Designing an antibody Fv against a Burkholderiaceae cupin protein

The starting design was an antibody Fv modelled against the strands and neighbouring loops of an (S)-ureidoglycine aminohydrolase cupin domain-containing protein from Burkholderiaceae. Binding was never measured; all structures and outcomes here are computed predictions.

Target sequence: MNAFSTTPTISSERAPADIEHMIAGWETWHCDSSTFQHRYVPGATFYVVKGRARLSFAHGVQLDIEGGDFVSIGEGAEALWDIFAPIETRYTYHDGA

Starting design: VH: QVQLQESGAEVMKPGASVKISCKATGYSPHNNWIEWVKQRPGHGLEWIGEIHLPRGYTYYNEKFKGKATFTADTSSNTAYMQLSSLTSEDSAVYYCARGNQPLEYWGQGTTLTVSS VL: DIELTQSPATLSVTPGDSVSLSCRASQSVDWAFHWYQQKSHESPRLLIKYISKLESGIPSRFSGSGSGTDFTLSINSVETEDFGMYFCQQGLLLSSTFGGGTKLEIK

Computed backbone of the complex, before any changes:
């Protein structure tokens, strides 16, 4: 039994044309090539400015992300990040913090 | 470099409560969770639960709900675990660790002895 | 809860021997599987993370493998500093469990 009552939402798409307005005020995160586990509590939405990574989730679900991608991961998801090229994102947490 | 310093050994009577601290120093770019682990001779390692230092989220192993309570002081980067209604079964070494699985950094352990 | 069963409980070897320690899960475990070493009077130390990734500073004689429910920690040419307890752990989805441990001791 998982700790949450619903399966977390996981989505990725190419960023829309108005991305700069959407990410105004979002935080910046940078990480060199590495491998680590991250738990989304709370969930987060982020825009990949540059870099390349693979996110692996439960049950074989994977996302390959790169610069230009707009990613949303719901609360309760647990991801293994494999960063292949140094990554920079603009992100916001779903709880407003 | 990440370091975790736990509070000193405790000798307590049954029925009392105790609060164990875990001060984290050093930078960790990927993880702000403090995990708590119990170790009794003959019982191995038991995960008690975890607390997110910056945001205060807590999660408990069901076995320890009502026994353990986590708090944190973000200004001093210190996590606390309170154990209530102590019994002899609470006698153990208690570790704090940093890492949201795997547990990359471990404190030195706090020995708790509960005796009449 | 996922139960982890380690075998053997005790493994007696001579320095220089190569050994394998087994950990079996009660249900399938994905990439969130790790191994720890604990020497007498010390805190546990992470050896292998994510099934097979060697933690920084750990000698290359240690390796991990496995998938699904069957996982193995291997030590090529055991050294005297390797004696102690070894624990497996799975840590996915807020449900973290440890195996009961394997004691590696000198024959």
């Amino acid at each position: 039994m998982n700790a949450f009552s619903t399966t977390p939402t996981i989505s990725s798409e190419r960023a829309p044309a108005d991305i700069e307005h959407m990410i105004a005020g979002w935080e910046t995160w940078h990480c060199d090539s590495s491998t680590f586990q991250h738990r989304y509590v709370p969930g987060a939405t982020f825009y990949v400015v540059k870099g390349r990574a693979r996110l692996s989730f439960a049950h074989g679900v994977q996302l390959d992300i790169e610069g230009g991608d707009f990613v949303s991961i719901g609360e309760g998801a647990e991801a293994l990040w494999d960063i292949f090229a140094p990554i920079e994102t603009r992100y916001t947490y779903h709880d407003g913090a | 470099q990440v370091q975790l310093q736990e509070s000193g050994a405790e000798v307590m009577k049954p029925g009392a409560s105790v609060k164990i601290s875990c001060k984290a120093t050093g930078y960790s770019p990927h993880n702000n969770w403090i995990e708590w682990v119990k170790q009794r001779p003959g019982h191995g390692l038991e995960w008690i639960g975890e607390i997110h230092l910056p945001r205060g989220y807590t999660y408990y192993n069901e076995k320890f709900k009502g026994k353990a309570t986590f708090t944190a002081d973000t200004s001093s980067n210190t996590a606390y675990m309170q154990l209530s209604s102590l019994t002899s079964e609470d006698s153990a070494v208690y570790y704090c660790a940093r890492g949201n699985q795997p547990l990359e950094y471990w404190g030195q352990g706090t020995t708790l002895t509960v005796s009449s | 809860d996922i139960e982890l069963t380690q075998s053997p409980a005790t493994l007696s070897v001579t320095p220089g021997d190569s050994v394998s320690l087994s950990c079996r899960a009660s249900q399938s475990v994905d990439w969130a599987f790790h191994w720890y070493q604990q020497k007498s009077h010390e805190s546990p130390r992470l050896l292998i993370k994510y099934i097979s990734k060697l933690e920084s500073g750990i000698p290359s004689r240690f390796s991990g493998s496995g998938s699904g429910t069957d996982f193995t920690l291997s030590i090529n040419s055991v050294e005297t500093e390797d004696f102690g307890m070894y624990f497996c752990q799975q840590g996915l989805l807020l449900s973290s469990t440890f195996g009961g441990g394997t004691k590696l001791e000198i024959k």

The prefixes H: and L: mark the binder's heavy and light chains, and unprefixed residues belong to the target. Numbering is sequential along each chain.

The heavy chain surrounded Arg39, which formed a salt bridge with H:Glu50, lay against H:Trp33 and hydrogen-bonded to H:Asn100. H:Arg55 paired with Asp95. On the light chain, L:Trp31 and L:Tyr50 covered the strand surface around Gln37 and Leu80, while CDR-L3 met Glu78 and Phe4.

1. H:P29M + H:Q101S came out about level with the starting design in the prediction. The methionine reached Trp29, whereas the proline had no stable partner. Serine, like glutamine, only grazed Gln37, and H:Asn100 lost its hydrogen bond to Arg39. Gain and loss may have cancelled, and the starting design remained the incumbent.

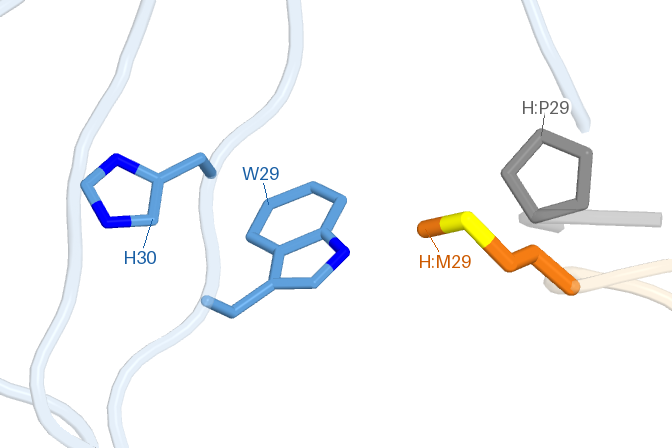
H:P29M beside target Trp29 and His30, with the old side chain gray, the new one orange and the target residues blue. The close-ups each come from a single predicted structure, whose polar contacts are dashed; the text follows the consensus of the predictions, so the two can differ.

2. H:N100E + L:L94F was superior by the score and became the incumbent. In CDR-L3, phenylalanine kept leucine's contacts with Phe4 and Arg39, added Val41, Gly76 and Glu78, and bonded to Glu78 through its backbone. In CDR-H3, glutamate exchanged asparagine's contacts for hydrogen bonds to the Arg39 backbone and, through its own backbone, to Gln37. The ring plausibly filled its site better, but either mutation could have supplied the gain.

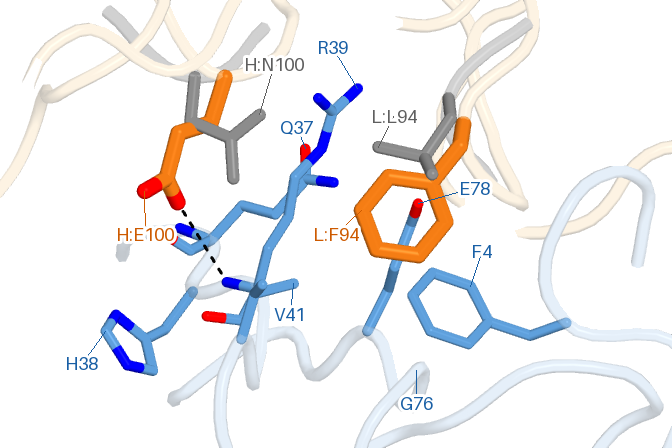
L:L94F and H:N100E with target Phe4, Gln37, Arg39, Val41 and Glu78.

3. L:L93I was computed to be unfavorable. Isoleucine preserved the backbone hydrogen bond to Glu78 and even added contact with Asn2, so the contacts did not explain the setback.

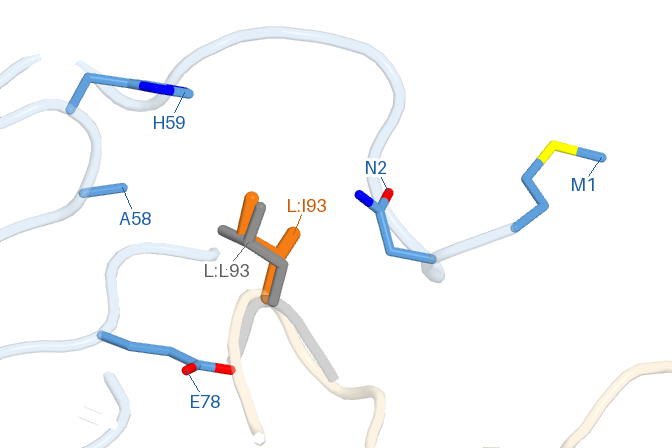
L:L93I near target Met1, Asn2 and Glu78.

4. With H:H52K + L:L92I + L:F94I, predicted binding was weaker. Lysine lay against Val41 and bonded to its backbone, where histidine had only brushed it, and L:Ile92 stayed as peripheral as leucine. L:Ile94, however, retained only Phe4 among the ring's partners, a loss that probably outweighed the lysine's new contacts.

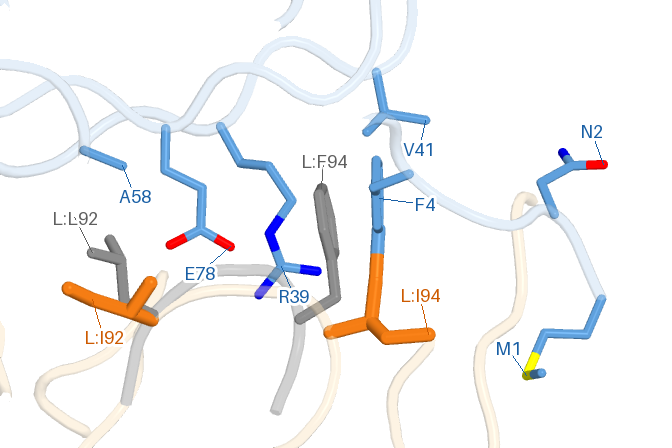
L:F94I and L:L92I with target Phe4, Arg39, Val41, Ala58 and Glu78.

5. L:G91K + L:F94V was predicted to destabilize the complex. Replacing glycine with lysine put a positive charge near Arg39, while the small valine reached only Phe4. Repulsion and lost packing may both have contributed, despite a new contact between L:Leu93 and Glu78.

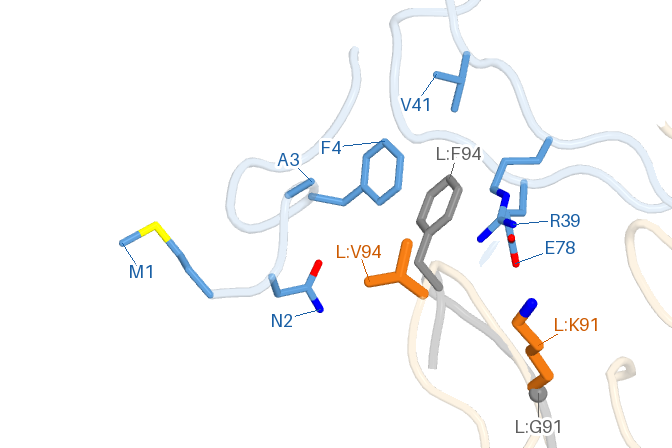
L:F94V and L:G91K with target Phe4, Arg39, Val41 and Glu78.

6. L:F94H alone came out behind in the prediction. Histidine lost Phe4 and the backbone bond to Glu78, and merely skimmed Asn2, Arg39, Val41 and Glu78. A smaller, more polar ring apparently could not replace phenylalanine's broad hydrophobic face.

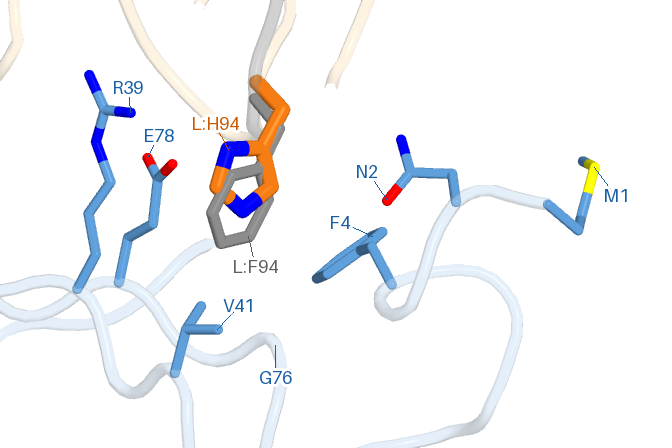
L:F94H among target Phe4, Arg39, Val41, Gly76 and Glu78.

7. L:L93N came out ahead in the prediction and was carried forward. Both residues bonded to Glu78 through the backbone, and neighbouring L:Phe94 lost its own such bond, so the contacts offered no clear explanation. A polar side chain may have suited a spot where leucine found nothing to pack against.

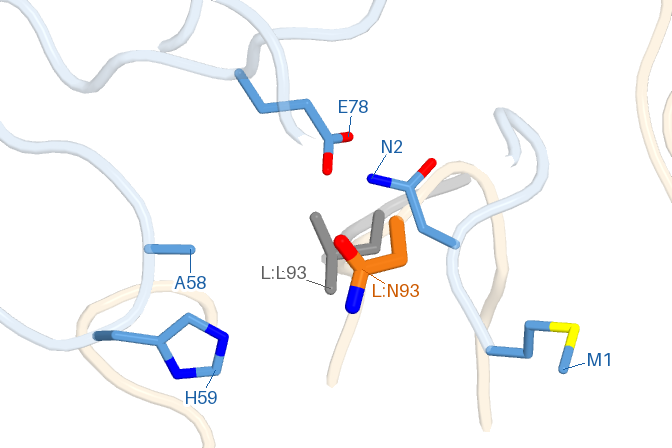
L:L93N near target Met1, Asn2 and Glu78.

8. L:Y50T was inferior by the score. This CDR-L2 tyrosine had lain across Thr35, Phe36, Gln37 and Leu80 and hydrogen-bonded to the Gln37 backbone. Threonine scarcely reached Thr35 and Leu80, and H:Glu100 also lost its bond to Gln37. New heavy-chain contacts with Trp29, Cys31 and Asp95 evidently did not make up for the missing ring.

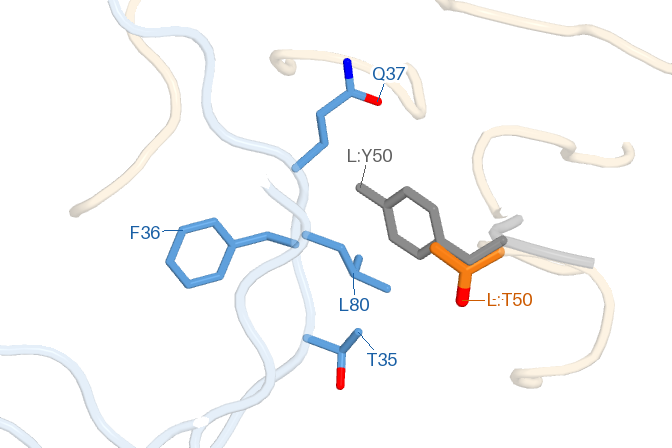
L:Y50T against target Thr35, Phe36, Gln37 and Leu80.

9. For H:Q101Y + L:G91R, predicted binding was weaker. Tyrosine settled against Gln37, His38 and Arg39, far more contact than glutamine had made. However, arginine brought positive charge close to Arg39, H:Arg55 left Pro42, and H:Glu100 lost its Gln37 bond. Together with variant 5, this suggested that cations replacing L:Gly91 were repelled, although neither was tested alone.

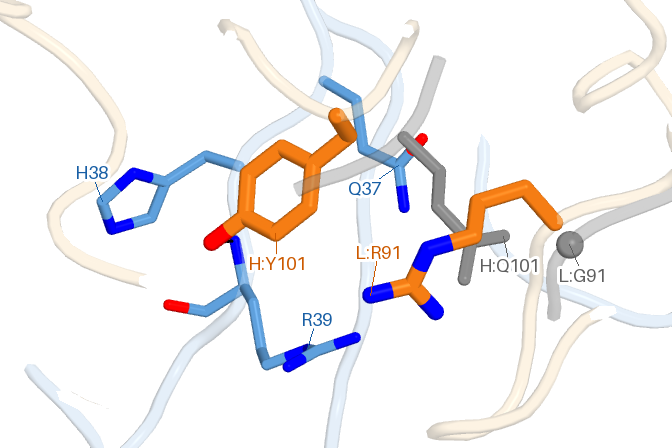
H:Q101Y and L:G91R beside target Gln37, His38 and Arg39.

10. L:N93T was computed to be unfavorable. The backbone bond to Glu78 survived and L:Trp31 gained Ser56, but L:Phe94 no longer rested against Glu78. Threonine, like isoleucine in variant 3, branches at the beta carbon, which may have suited this loop's conformation poorly.

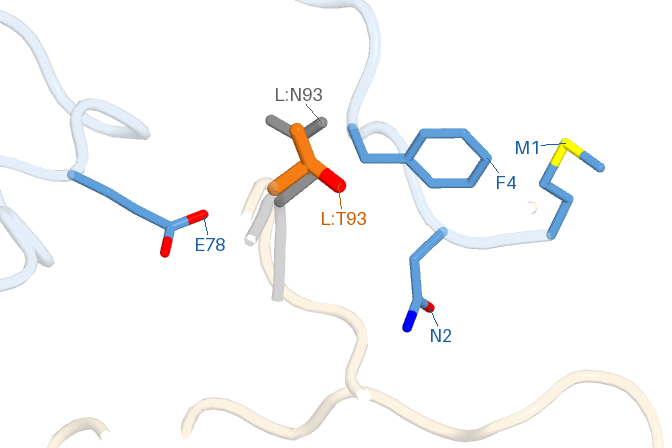
L:N93T with target Met1, Asn2, Phe4 and Glu78.

11. H:E100H came out behind in the prediction. Histidine still lay against Arg39 but lacked the bond that glutamate's backbone had made to Gln37. Removing negative charge near Arg39 may also have mattered, although glutamate had formed no salt bridge there.

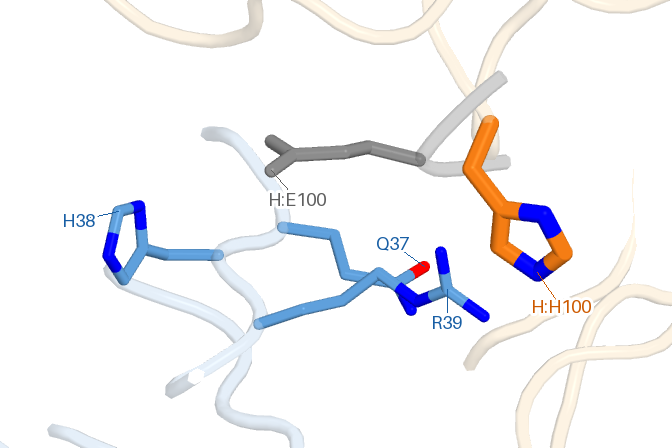
H:E100H beside target Gln37, His38 and Arg39.

12. H:H30N + H:Y59F + L:D30E was predicted to stabilize the complex and became the incumbent. In CDR-L1, aspartate had only skirted Ala58, His59 and Gly60; the longer glutamate packed against Ala58 and bonded to the His59 backbone. Adjacent L:Trp31 gained Ser56 and traded packing against Gln37 for a hydrogen bond. H:Asn30 remained marginal, H:Phe59 kept tyrosine's contacts with Ala3 and Phe4, and H:Tyr57 gained Phe4. Glutamate's reach was a plausible cause, but no variant isolated it.

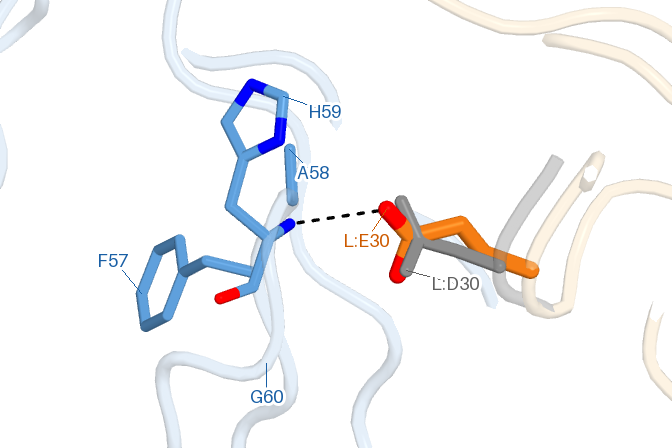
L:D30E with target Phe57, Ala58, His59 and Gly60.

13. H:F59R + L:Y50S was far inferior by the score. Arginine gave up phenylalanine's packing against Ala3 and Phe4, while serine kept only Leu80 of tyrosine's partners. L:Trp31 also lost Phe57 and its Gln37 hydrogen bond. Removing aromatic rings from two separate patches probably accounted for the large drop.

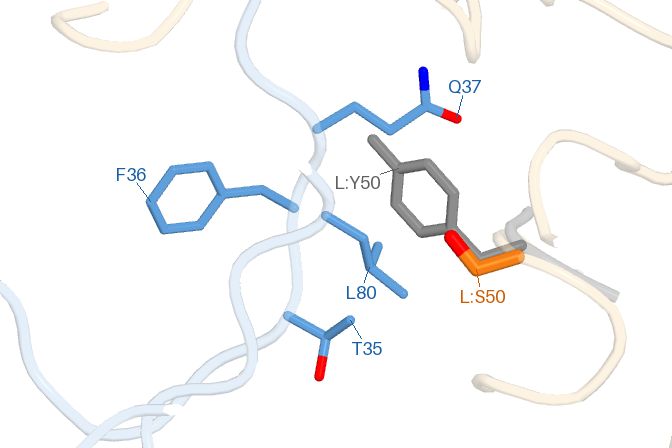
L:Y50S against target Thr35, Phe36, Gln37 and Leu80.

14. H:W33Y + L:Y50D + L:L92P came out far behind in the prediction. In the incumbent, H:Trp33 had covered Arg39 and Val41, L:Tyr50 the strand around Gln37, and L:Leu92 the side of the site at Glu78. The variant could not be placed reliably on the target, so its contacts were unknown and no single mutation could be blamed.

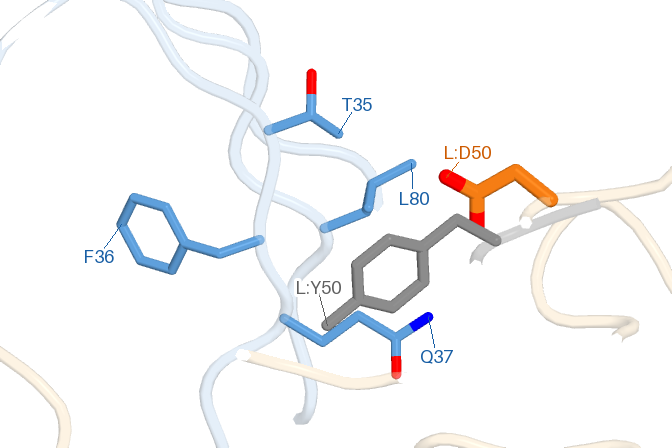
L:Y50D with target Thr35, Phe36, Gln37 and Leu80.

15. With L:Y50W, predicted binding was weaker. Tryptophan still covered Thr35, Phe36 and Leu80 but neither packed against Gln37 nor bonded to its backbone. L:Trp31 lost Ser56 and Phe57, and its Gln37 hydrogen bond reverted to packing. Aromatic bulk thus seemed insufficient without tyrosine's shape and hydroxyl group.

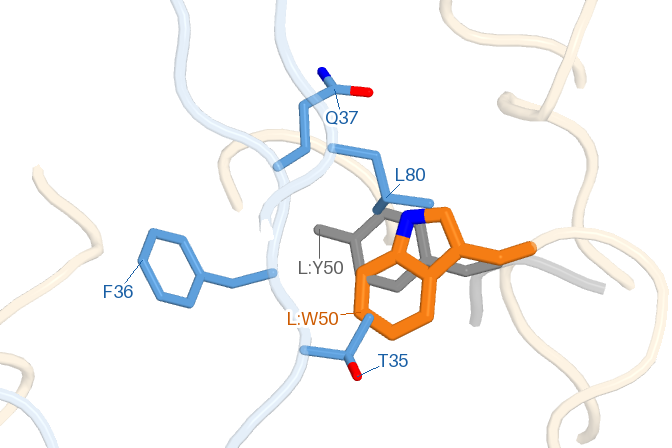
L:Y50W against target Thr35, Phe36, Gln37 and Leu80.

16. L:Y50R + L:N93K was computed to be strongly unfavorable. Arginine held only Leu80 of the tyrosine's site. Lysine kept contact with Asn2 and the backbone bond to Glu78, but lost the hydrogen bonds that L:Asn93 made in this incumbent to the backbones of Met1 and Asn2. Both losses probably contributed.

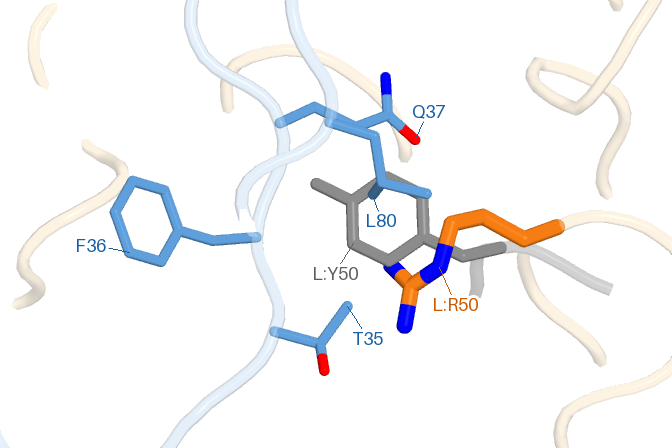
L:Y50R with target Thr35, Phe36, Gln37 and Leu80.

The best design overall was variant 12, carrying H:H30N + H:Y59F + H:N100E + L:D30E + L:L93N + L:L94F. It was far superior to the start by the score, and its interface was predicted with moderate confidence.

Final design: VH: QVQLQESGAEVMKPGASVKISCKATGYSPNNNWIEWVKQRPGHGLEWIGEIHLPRGYTFYNEKFKGKATFTADTSSNTAYMQLSSLTSEDSAVYYCARGEQPLEYWGQGTTLTVSS VL: DIELTQSPATLSVTPGDSVSLSCRASQSVEWAFHWYQQKSHESPRLLIKYISKLESGIPSRFSGSGSGTDFTLSINSVETEDFGMYFCQQGLNFSSTFGGGTKLEIK

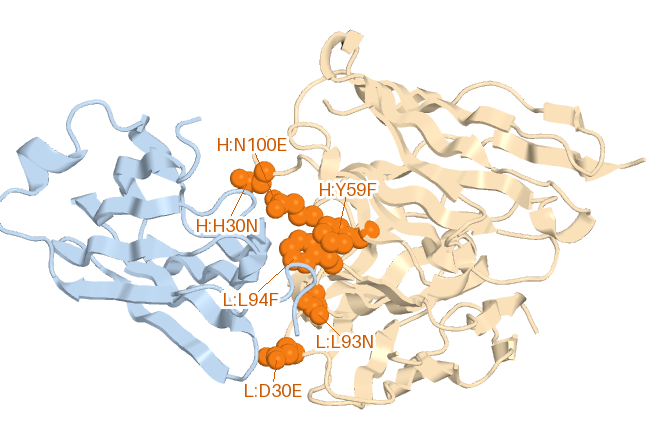
The whole final complex, with the target pale blue, the binder pale orange and side chains that differ from the start as orange spheres.

Against this target, the predictions favored aromatic packing supported by hydrogen bonds. The clearest preferences were for L:Tyr50, spanning Thr35 to Gln37 and Leu80, and L:Phe94, a large hydrophobic ring among Phe4, Arg39 and Val41. L:Trp31, H:Trp33 and the salt bridges from H:Glu50 and H:Arg55 also carried the modelled interface, though none was tested alone. Among polar side chains, the predictions favored L:Asn93 and H:Glu100, while L:Glu30 was supported only as part of a combination.

They disfavored replacing L:Tyr50, even with tryptophan, shrinking L:Phe94, and substituting beta-branched residues for L:Asn93. Positive charge in place of L:Gly91, beside Arg39, also appeared unfavorable, though it was seen only alongside other mutations.